Designing a minibinder against a ToxN/AbiQ family toxin

The target is a ToxN/AbiQ family toxin from a type III toxin-antitoxin system in Leptotrichiaceae, and the sequence used may be a single domain of it. The site is a mainly helical surface that displays an exposed tryptophan, several polar side chains and a run of lysines. The binder is a helical miniprotein of 64 residues. All structures and binding effects described here are computed estimates, and it would take experiments to confirm them.

Target sequence: MKKDNIKLYLLENQFYIDYQGCSEILNKENRPYVVFLLTLNNLTFAVPLRSNISHKYAIKTVGNKGIDFSKAVVINDRQKYISNKRVLIGSREYQIIMSQKWSITQKMANYIEKYKKALKNNSVPANKNLCNSSSLQYFHAELGIK

Starting binder sequence: MENLSAKEILEILKKLRKEAKEKGDEKSAKFIKQVIEVVEERIENDIDPRPAYKSFLEYYYGNQ

Predicted starting complex, target first:
Amino acid sequence: MKKDNIKLYLLENQFYIDYQGCSEILNKENRPYVVFLLTLNNLTFAVPLRSNISHKYAIKTVGNKGIDFSKAVVINDRQKYISNKRVLIGSREYQIIMSQKWSITQKMANYIEKYKKALKNNSVPANKNLCNSSSLQYFHAELGIK
Amino acid sequence: MENLSAKEILEILKKLRKEAKEKGDEKSAKFIKQVIEVVEERIENDIDPRPAYKSFLEYYYGNQ
Repeated sequence: MKKDNIKLYLLENQFYIDYQGCSEILNKENRPYVVFLLTLNNLTFAVPLRSNISHKYAIKTVGNKGIDFSKAVVINDRQKYISNKRVLIGSREYQIIMSQKWSITQKMANYIEKYKKALKNNSVPANKNLCNSSSLQYFHAELGIK
Repeated sequence: MENLSAKEILEILKKLRKEAKEKGDEKSAKFIKQVIEVVEERIENDIDPRPAYKSFLEYYYGNQ
């Protein structure tokens, strides 16, 4: 029986080149992001692991680090954008993430639904701010949003 | 199952977690706690929790 639990990858530099100009997509010129890769509704999402998260749309790992759902991106070509290079991460942070694979995926689903509801009521300032600070604004076609 | 209320889903999950703890199955008890948190978040945000519950059933029982 095959058991493949690898969910952490590096995002290839080609992704940042192709999405240049999307201001709410995280970009590190000299280091690729570690991302948690998940599937929802036949879409592949890469959800970045980052430091200094100050909002609630995340799963915290160690210190101020965590998986930030507000910066998730849709990956439409895994071979082009997802690296096979080794991911270097501390063992405690790795254990925290891997013990929550289902929960991370479902909290991303929760975030997508909250985004969609906020978009429908975007005259409300808090909803407008949620949408404008979210990377999901660049993936409406993939999400099936008019 | 399609007619389950949000309250009924939480009651089932809490019962399942209690049963796991009684068997000494700490791995399942921790997992079900995470499921409860996901469902509670959906309820707080006025989002239908039933798809998350269905996903839990498939994950918890379908991988057996």

At the start, binder Phe31, Val35 and Val38 in helix 2 and Phe56 and Tyr59 in helix 3 gather around target Trp102, while binder Ser55 hydrogen-bonds to it. The end of helix 2 and the following loop run along the target's Asn110, Glu113, Lys114 and Lys117. Each round mutates the parent sequence, meaning the best design so far, and is judged against it.

With V38Y + D46Q in place, predicted binding is far weaker than for the parent sequence. Binder Val38 normally nestles among target Trp102, Gln106 and Lys107, and the backbone of binder Asp46, in the loop, hydrogen-bonds to target Lys117. The variant cannot be placed reliably, so its contacts are unknown. A tyrosine may be too bulky for the space valine fills, although the two mutations cannot be judged separately.

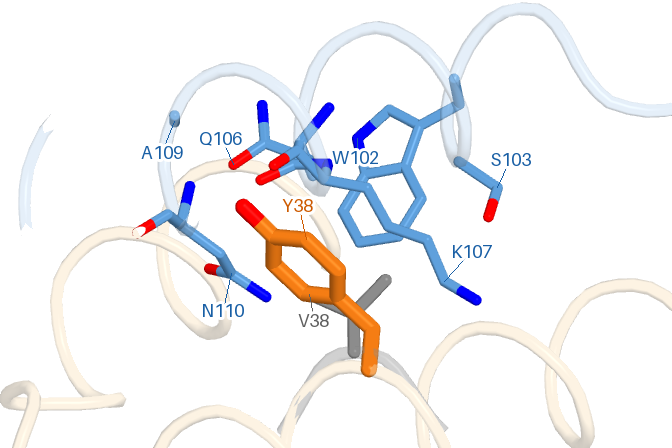
V38Y overlaid on the parent's pose near target Trp102, Gln106, Lys107 and Asn110, with the old side chain gray, the new one orange and target residues blue. Throughout, dashed lines are the polar contacts of just the one model drawn; the description keeps to bonds found in a majority of the models.

When E11S + E37S is introduced, the modelled complex is tighter. Position 11, in helix 1, has no stable contact with the target before or after. In helix 2, Glu37 only grazes target Lys107, whereas Ser37 hydrogen-bonds to it, and binder Glu41 gains a salt bridge to the same lysine. The short serine may let Lys107 settle between these partners, though E11S could contribute indirectly. Both mutations enter the parent sequence.

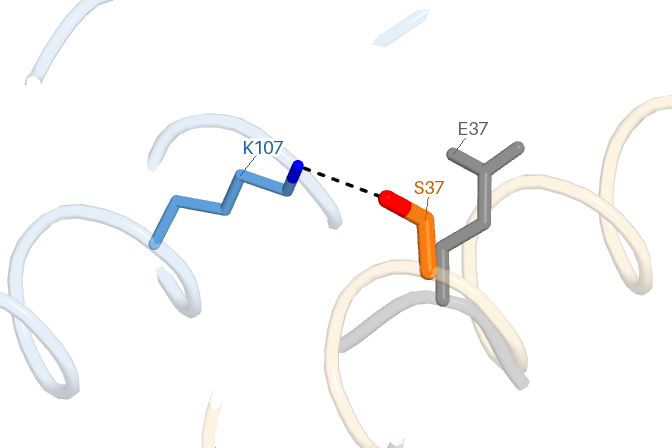
E37S beside target Lys107.

The binder bearing K15R + D46G is predicted to underperform the parent sequence by a wide margin. Position 15, in helix 1, stays clear of the target, and Gly46 keeps the backbone hydrogen bond to target Lys117. Next door, binder Asn45 loses its hydrogen bond and packing with target Lys114, and gains a backbone bond to Lys117. That shift may be costly, but it cannot be traced to either mutation alone.

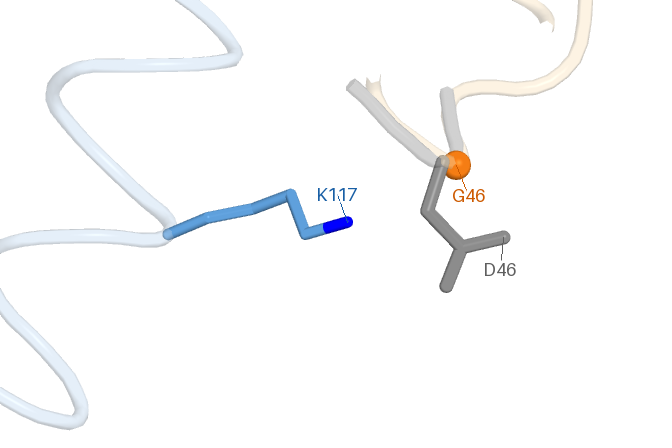
D46G beside target Lys117.

S37A + E44K appears, in the model, to impair binding severely. Alanine has no hydroxyl, so the bond from position 37 to target Lys107 disappears. Binder Gln34 also loses its packing against target Gln100, as does Asn45 against Lys114. Position 44 has no lasting contact in either form, but turning an acid into a base near a lysine-rich surface could add repulsion. Either mutation might be responsible.

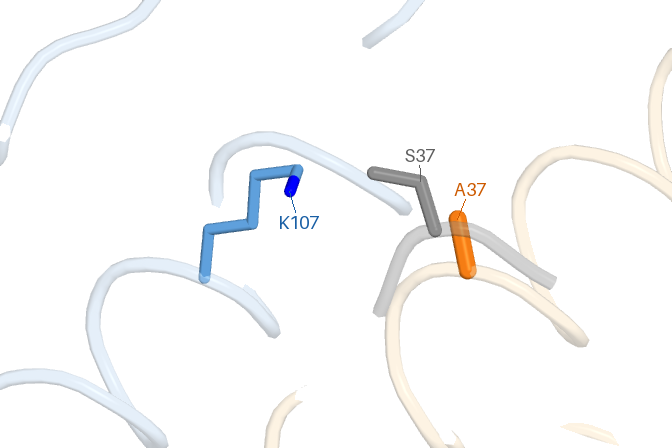
S37A beside target Lys107.

According to the prediction, V35W + R42H makes the binder much worse at holding the target. Both positions lie in helix 2, where Val35 rests against target Trp102 and Arg42 lies along target Asn110 and hydrogen-bonds to it. No trustworthy arrangement emerges for the variant. Tryptophan could crowd the space around Trp102, and histidine lacks the reach of arginine.

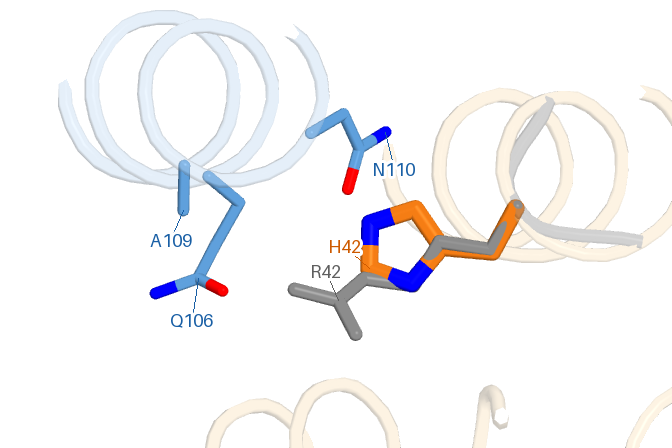
R42H superimposed on the parent's pose, with target Gln106, Ala109 and Asn110.

With R42K in place, computed binding is far weaker than for the parent sequence, and the binder's position becomes uncertain. This mutation stands alone and keeps the positive charge, so charge is evidently not enough. The contact with target Asn110 probably depends on arginine's flat guanidinium group, which offers both a packing surface and hydrogen-bond donors. Lysine lacks that group, as does the histidine tried earlier.

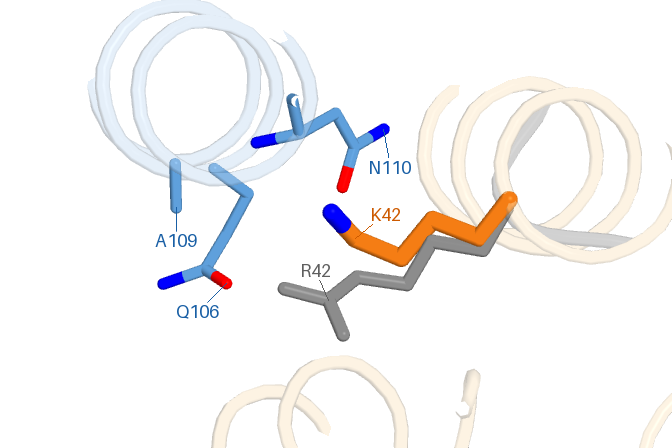
R42K laid onto the parent's pose near target Gln106, Ala109 and Asn110.

When F31M + F56S is introduced, the predicted complex is much weaker. In the parent sequence, Phe31 from helix 2 and Phe56 from helix 3 both lean against target Trp102. The variant has no well-defined binding position. Removing both rings plausibly dismantles the hydrophobic cradle for the tryptophan and may loosen the packing between the binder's own helices.

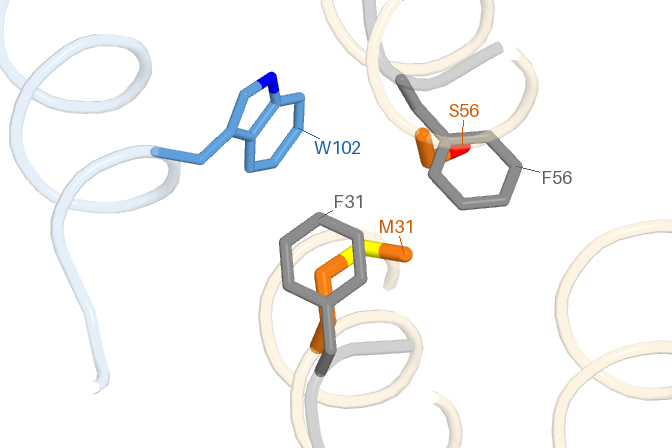
F31M + F56S overlaid on the parent's pose around target Trp102.

The binder bearing S55T + Y59L falls far short of the parent sequence in the calculation. In helix 3, Thr55 keeps serine's hydrogen bond to target Trp102 but loses the one to Gln106, while Leu59 still touches Trp102. The backbone bond between binder Val38 and target Asn110 also goes. Threonine's extra methyl group or leucine's different shape may nudge the helices out of alignment.

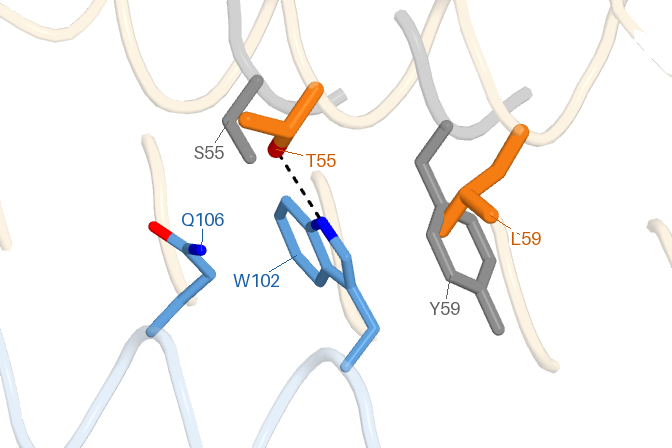
S55T + Y59L with target Trp102 and Gln106.

F31Y + E44Q appears to impair predicted binding greatly, and the model cannot settle on a placement. Tyrosine adds a hydroxyl to the ring that meets target Trp102, which could be unwelcome in a snug hydrophobic spot. Glu44 has no stable contact to lose, but glutamine removes a negative charge that may help attract the target's lysines. The pairing leaves both explanations open.

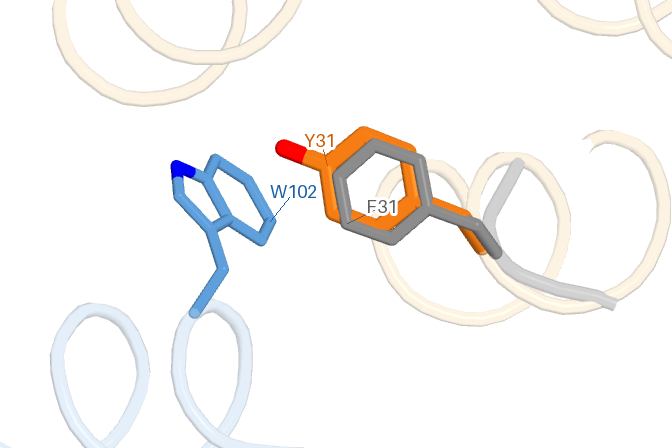
F31Y superimposed on the parent's pose beside target Trp102.

According to the prediction, E41A + I47G makes the binder far worse at holding the target. Ala41 gives up the salt bridge to target Lys107 and only brushes Asn110, and Gly47 in the loop loses isoleucine's contact with target Glu113. The hydrogen bonds from binder Ser37, Asn45 and Asp46 to target Lys107, Lys114 and Lys117, respectively, vanish too. Binder Arg42 forms new bonds to target Gln106, but these apparently cannot make up for releasing the lysines.

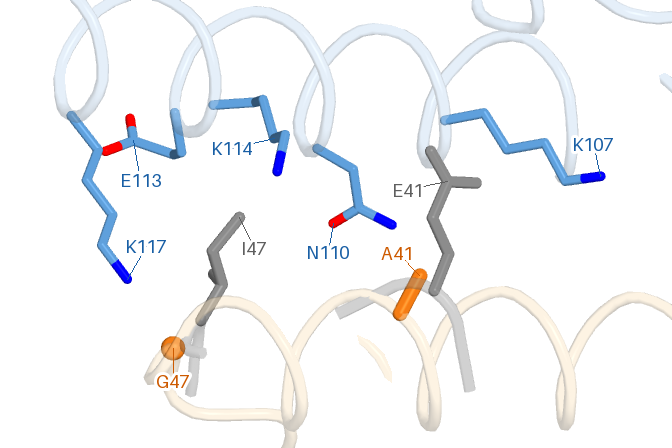
E41A + I47G with target Lys107, Asn110, Glu113, Lys114 and Lys117.

With F31L in place, modelled binding is much weaker than for the parent sequence. Where phenylalanine sits firmly against target Trp102, leucine hardly reaches it. This single mutation shows that hydrophobic character alone is insufficient at position 31. Together with the paired methionine and tyrosine variants, it suggests a preference for a flat, fully nonpolar ring.

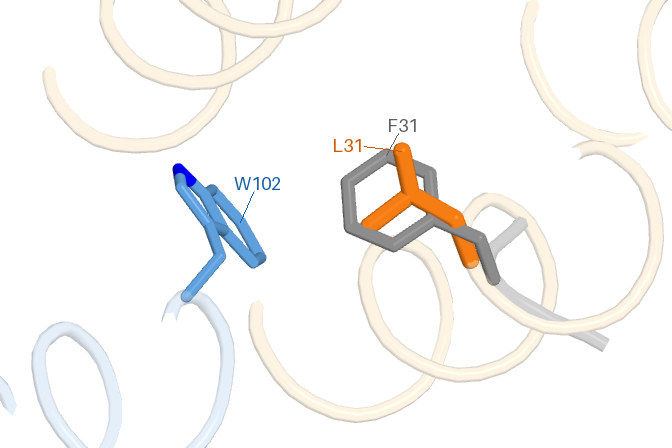
F31L beside target Trp102.

When Y60I is introduced, the computed complex is about as tight as before. Neither tyrosine nor isoleucine at this helix 3 position makes a persistent contact with the target, which probably explains why the ring is dispensable. With nothing gained, the parent sequence keeps Tyr60.

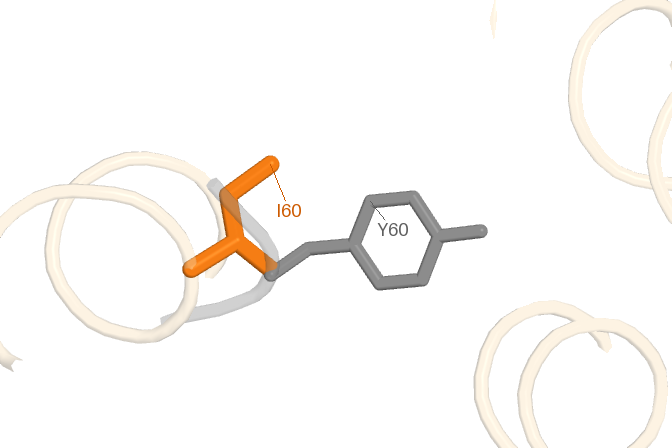
Y60I, with no target residue close enough to be drawn.

The binder bearing E41M + D46S is expected to perform far below the parent sequence, and its binding position is unresolved. Methionine cannot reproduce the salt bridge from Glu41 to target Lys107. Serine could in principle keep the backbone bond from position 46 to target Lys117, but it removes another negative charge. Losing both acids opposite a lysine-rich helix is a plausible cause.

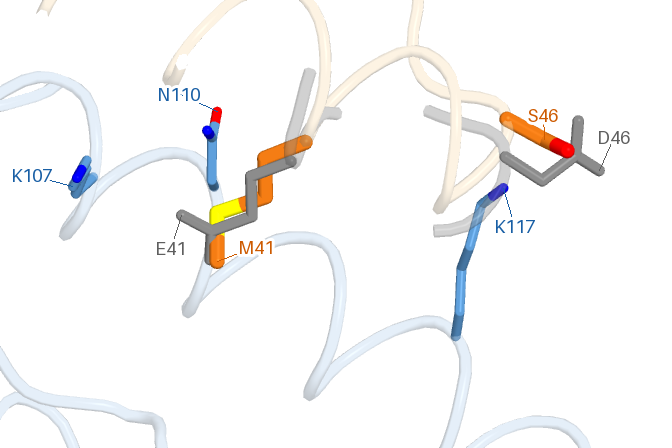
E41M + D46S laid onto the parent's pose near target Lys107, Asn110 and Lys117.

Y59Q appears to impair binding in the model, though less drastically. Binder Tyr59 lies against target Trp102, while glutamine makes only glancing contact. A flexible polar side chain probably covers the tryptophan less well than a broad ring does. Compare Tyr60, just one residue along, which makes no such contact and can be replaced at little predicted cost.

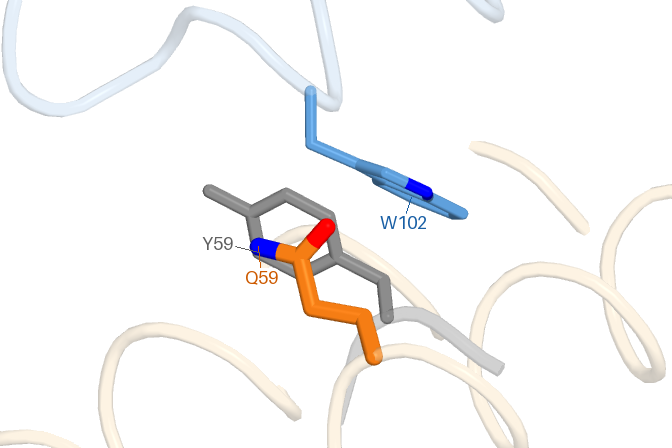
Y59Q beside target Trp102.

According to the prediction, N45D makes the binder better at holding the target. At the end of helix 2, Asn45 hydrogen-bonds to target Lys114 and rests against it. Asp45 trades that bond for a salt bridge to Lys56 and a hydrogen bond to Tyr57, both in a target loop, and stays against Lys114. Binder Ile47 now touches Lys114 as well. Aspartate is nearly the same shape as asparagine, so it likely adds a complementary charge without crowding. N45D joins the parent sequence.

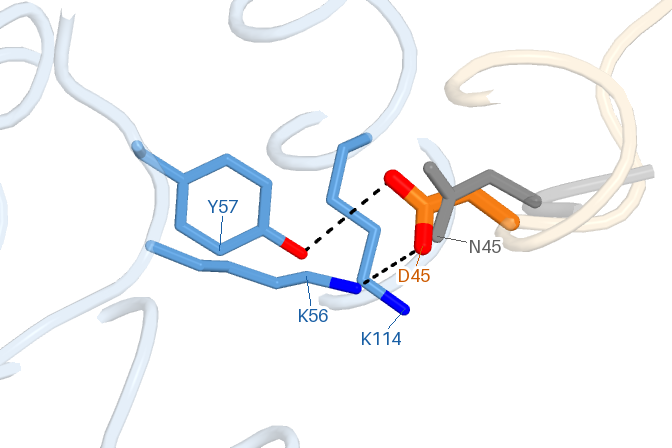
N45D with target Lys56, Tyr57 and Lys114.

With D46G in place, predicted binding is about the same as for the parent sequence, which stays unchanged. In this parent, Asp46 has a salt bridge to target Lys117 as well as its backbone hydrogen bond. Glycine keeps only the backbone bond, so the salt bridge seems to add little. The earlier large loss with K15R + D46G may therefore reflect K15R, or a loop that was less tolerant before Asp45 arrived.

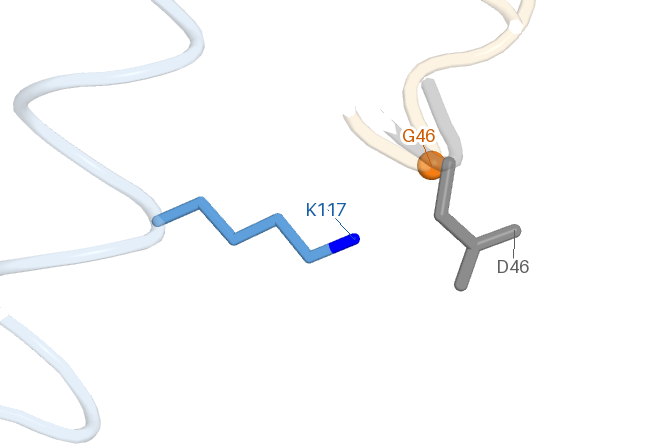
D46G on its own, beside target Lys117.

When E41Y + N63K is introduced, the modelled complex is weaker. In the current parent, binder Glu41 hydrogen-bonds to target Asn110. Tyrosine loses that bond and only skims target Lys56, Lys107 and Asn110, while Lys63, in the binder's tail, brushes target Met1. The lost bond is a likely cause, although the added positive charge could also matter.

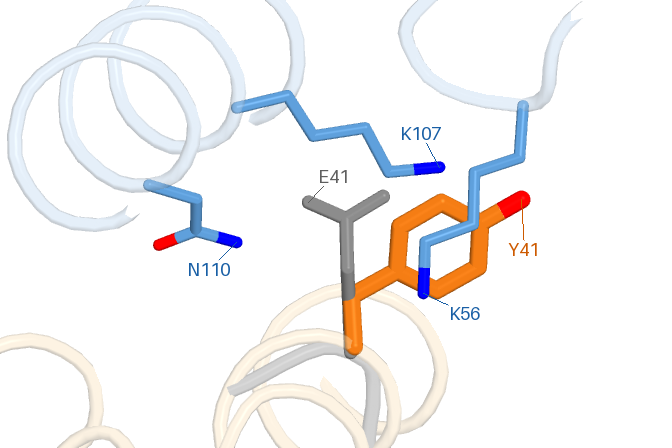
E41Y with target Lys56, Lys107 and Asn110.

The binder bearing E2D + D46G is predicted to perform like the parent sequence, and neither mutation is kept. Position 2, near the binder's N-terminus, stays acidic and out of contact. Gly46 again drops the salt bridge to target Lys117 and retains the backbone bond, supporting the view that this side chain matters little once Asp45 is present.

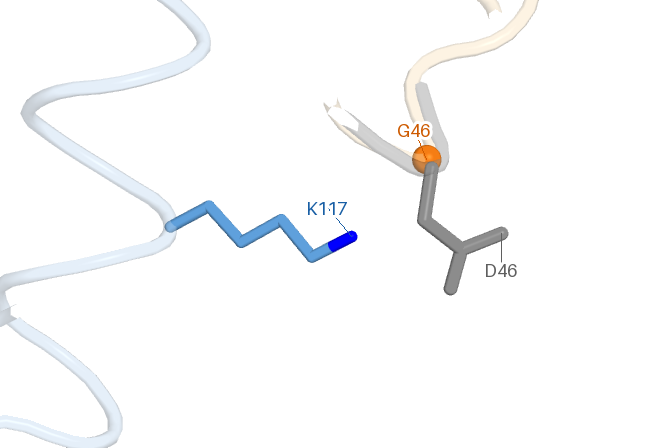
D46G, from the variant that also carries E2D, beside target Lys117.

The best design overall carries E11S + E37S + N45D. It is predicted to bind better than the starting binder, and its interface is modelled with confidence.

Final binder sequence: MENLSAKEILSILKKLRKEAKEKGDEKSAKFIKQVISVVEERIEDDIDPRPAYKSFLEYYYGNQ

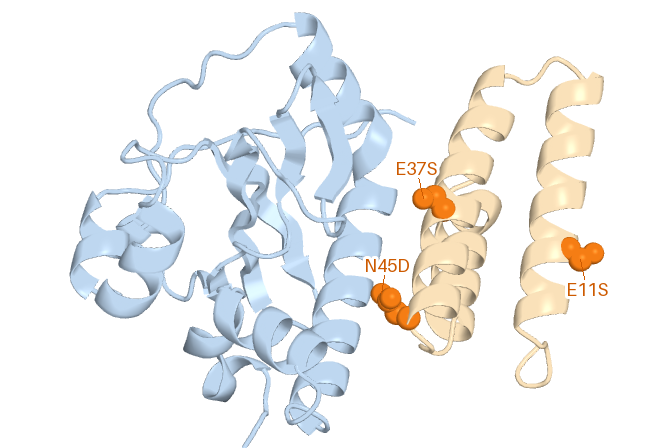
The whole final complex, with the target pale blue, the binder pale orange and the side chains that differ from the start as orange spheres.

The predictions favor a binder that closely encloses target Trp102. Binder position 31 prefers phenylalanine, and position 59 does better with tyrosine than with glutamine. Compact valines at 35 and 38, Phe56, and Ser55 with its bonds to target Trp102 and Gln106 complete the cradle, although these were changed only in pairs. Beside it, target Asn110 is best served by arginine at binder position 42, where even lysine falls short, and by glutamate at 41.

Toward the target's lysines, the predictions favor small polar or acidic side chains: serine at binder position 37 for Lys107, and aspartate at 45 for Lys56, neighboring Tyr57 and Lys114. Binder Ile47 supplies packing against target Glu113 and Lys114. With Asp45 present, position 46 seems to contribute mainly its backbone, and positions 2 and 60 tolerate the changes tried. The changes to avoid are trimming the rings around Trp102 and replacing Arg42 and, on the less certain evidence of paired mutations, enlarging the valines or removing the acids at 41 and 44.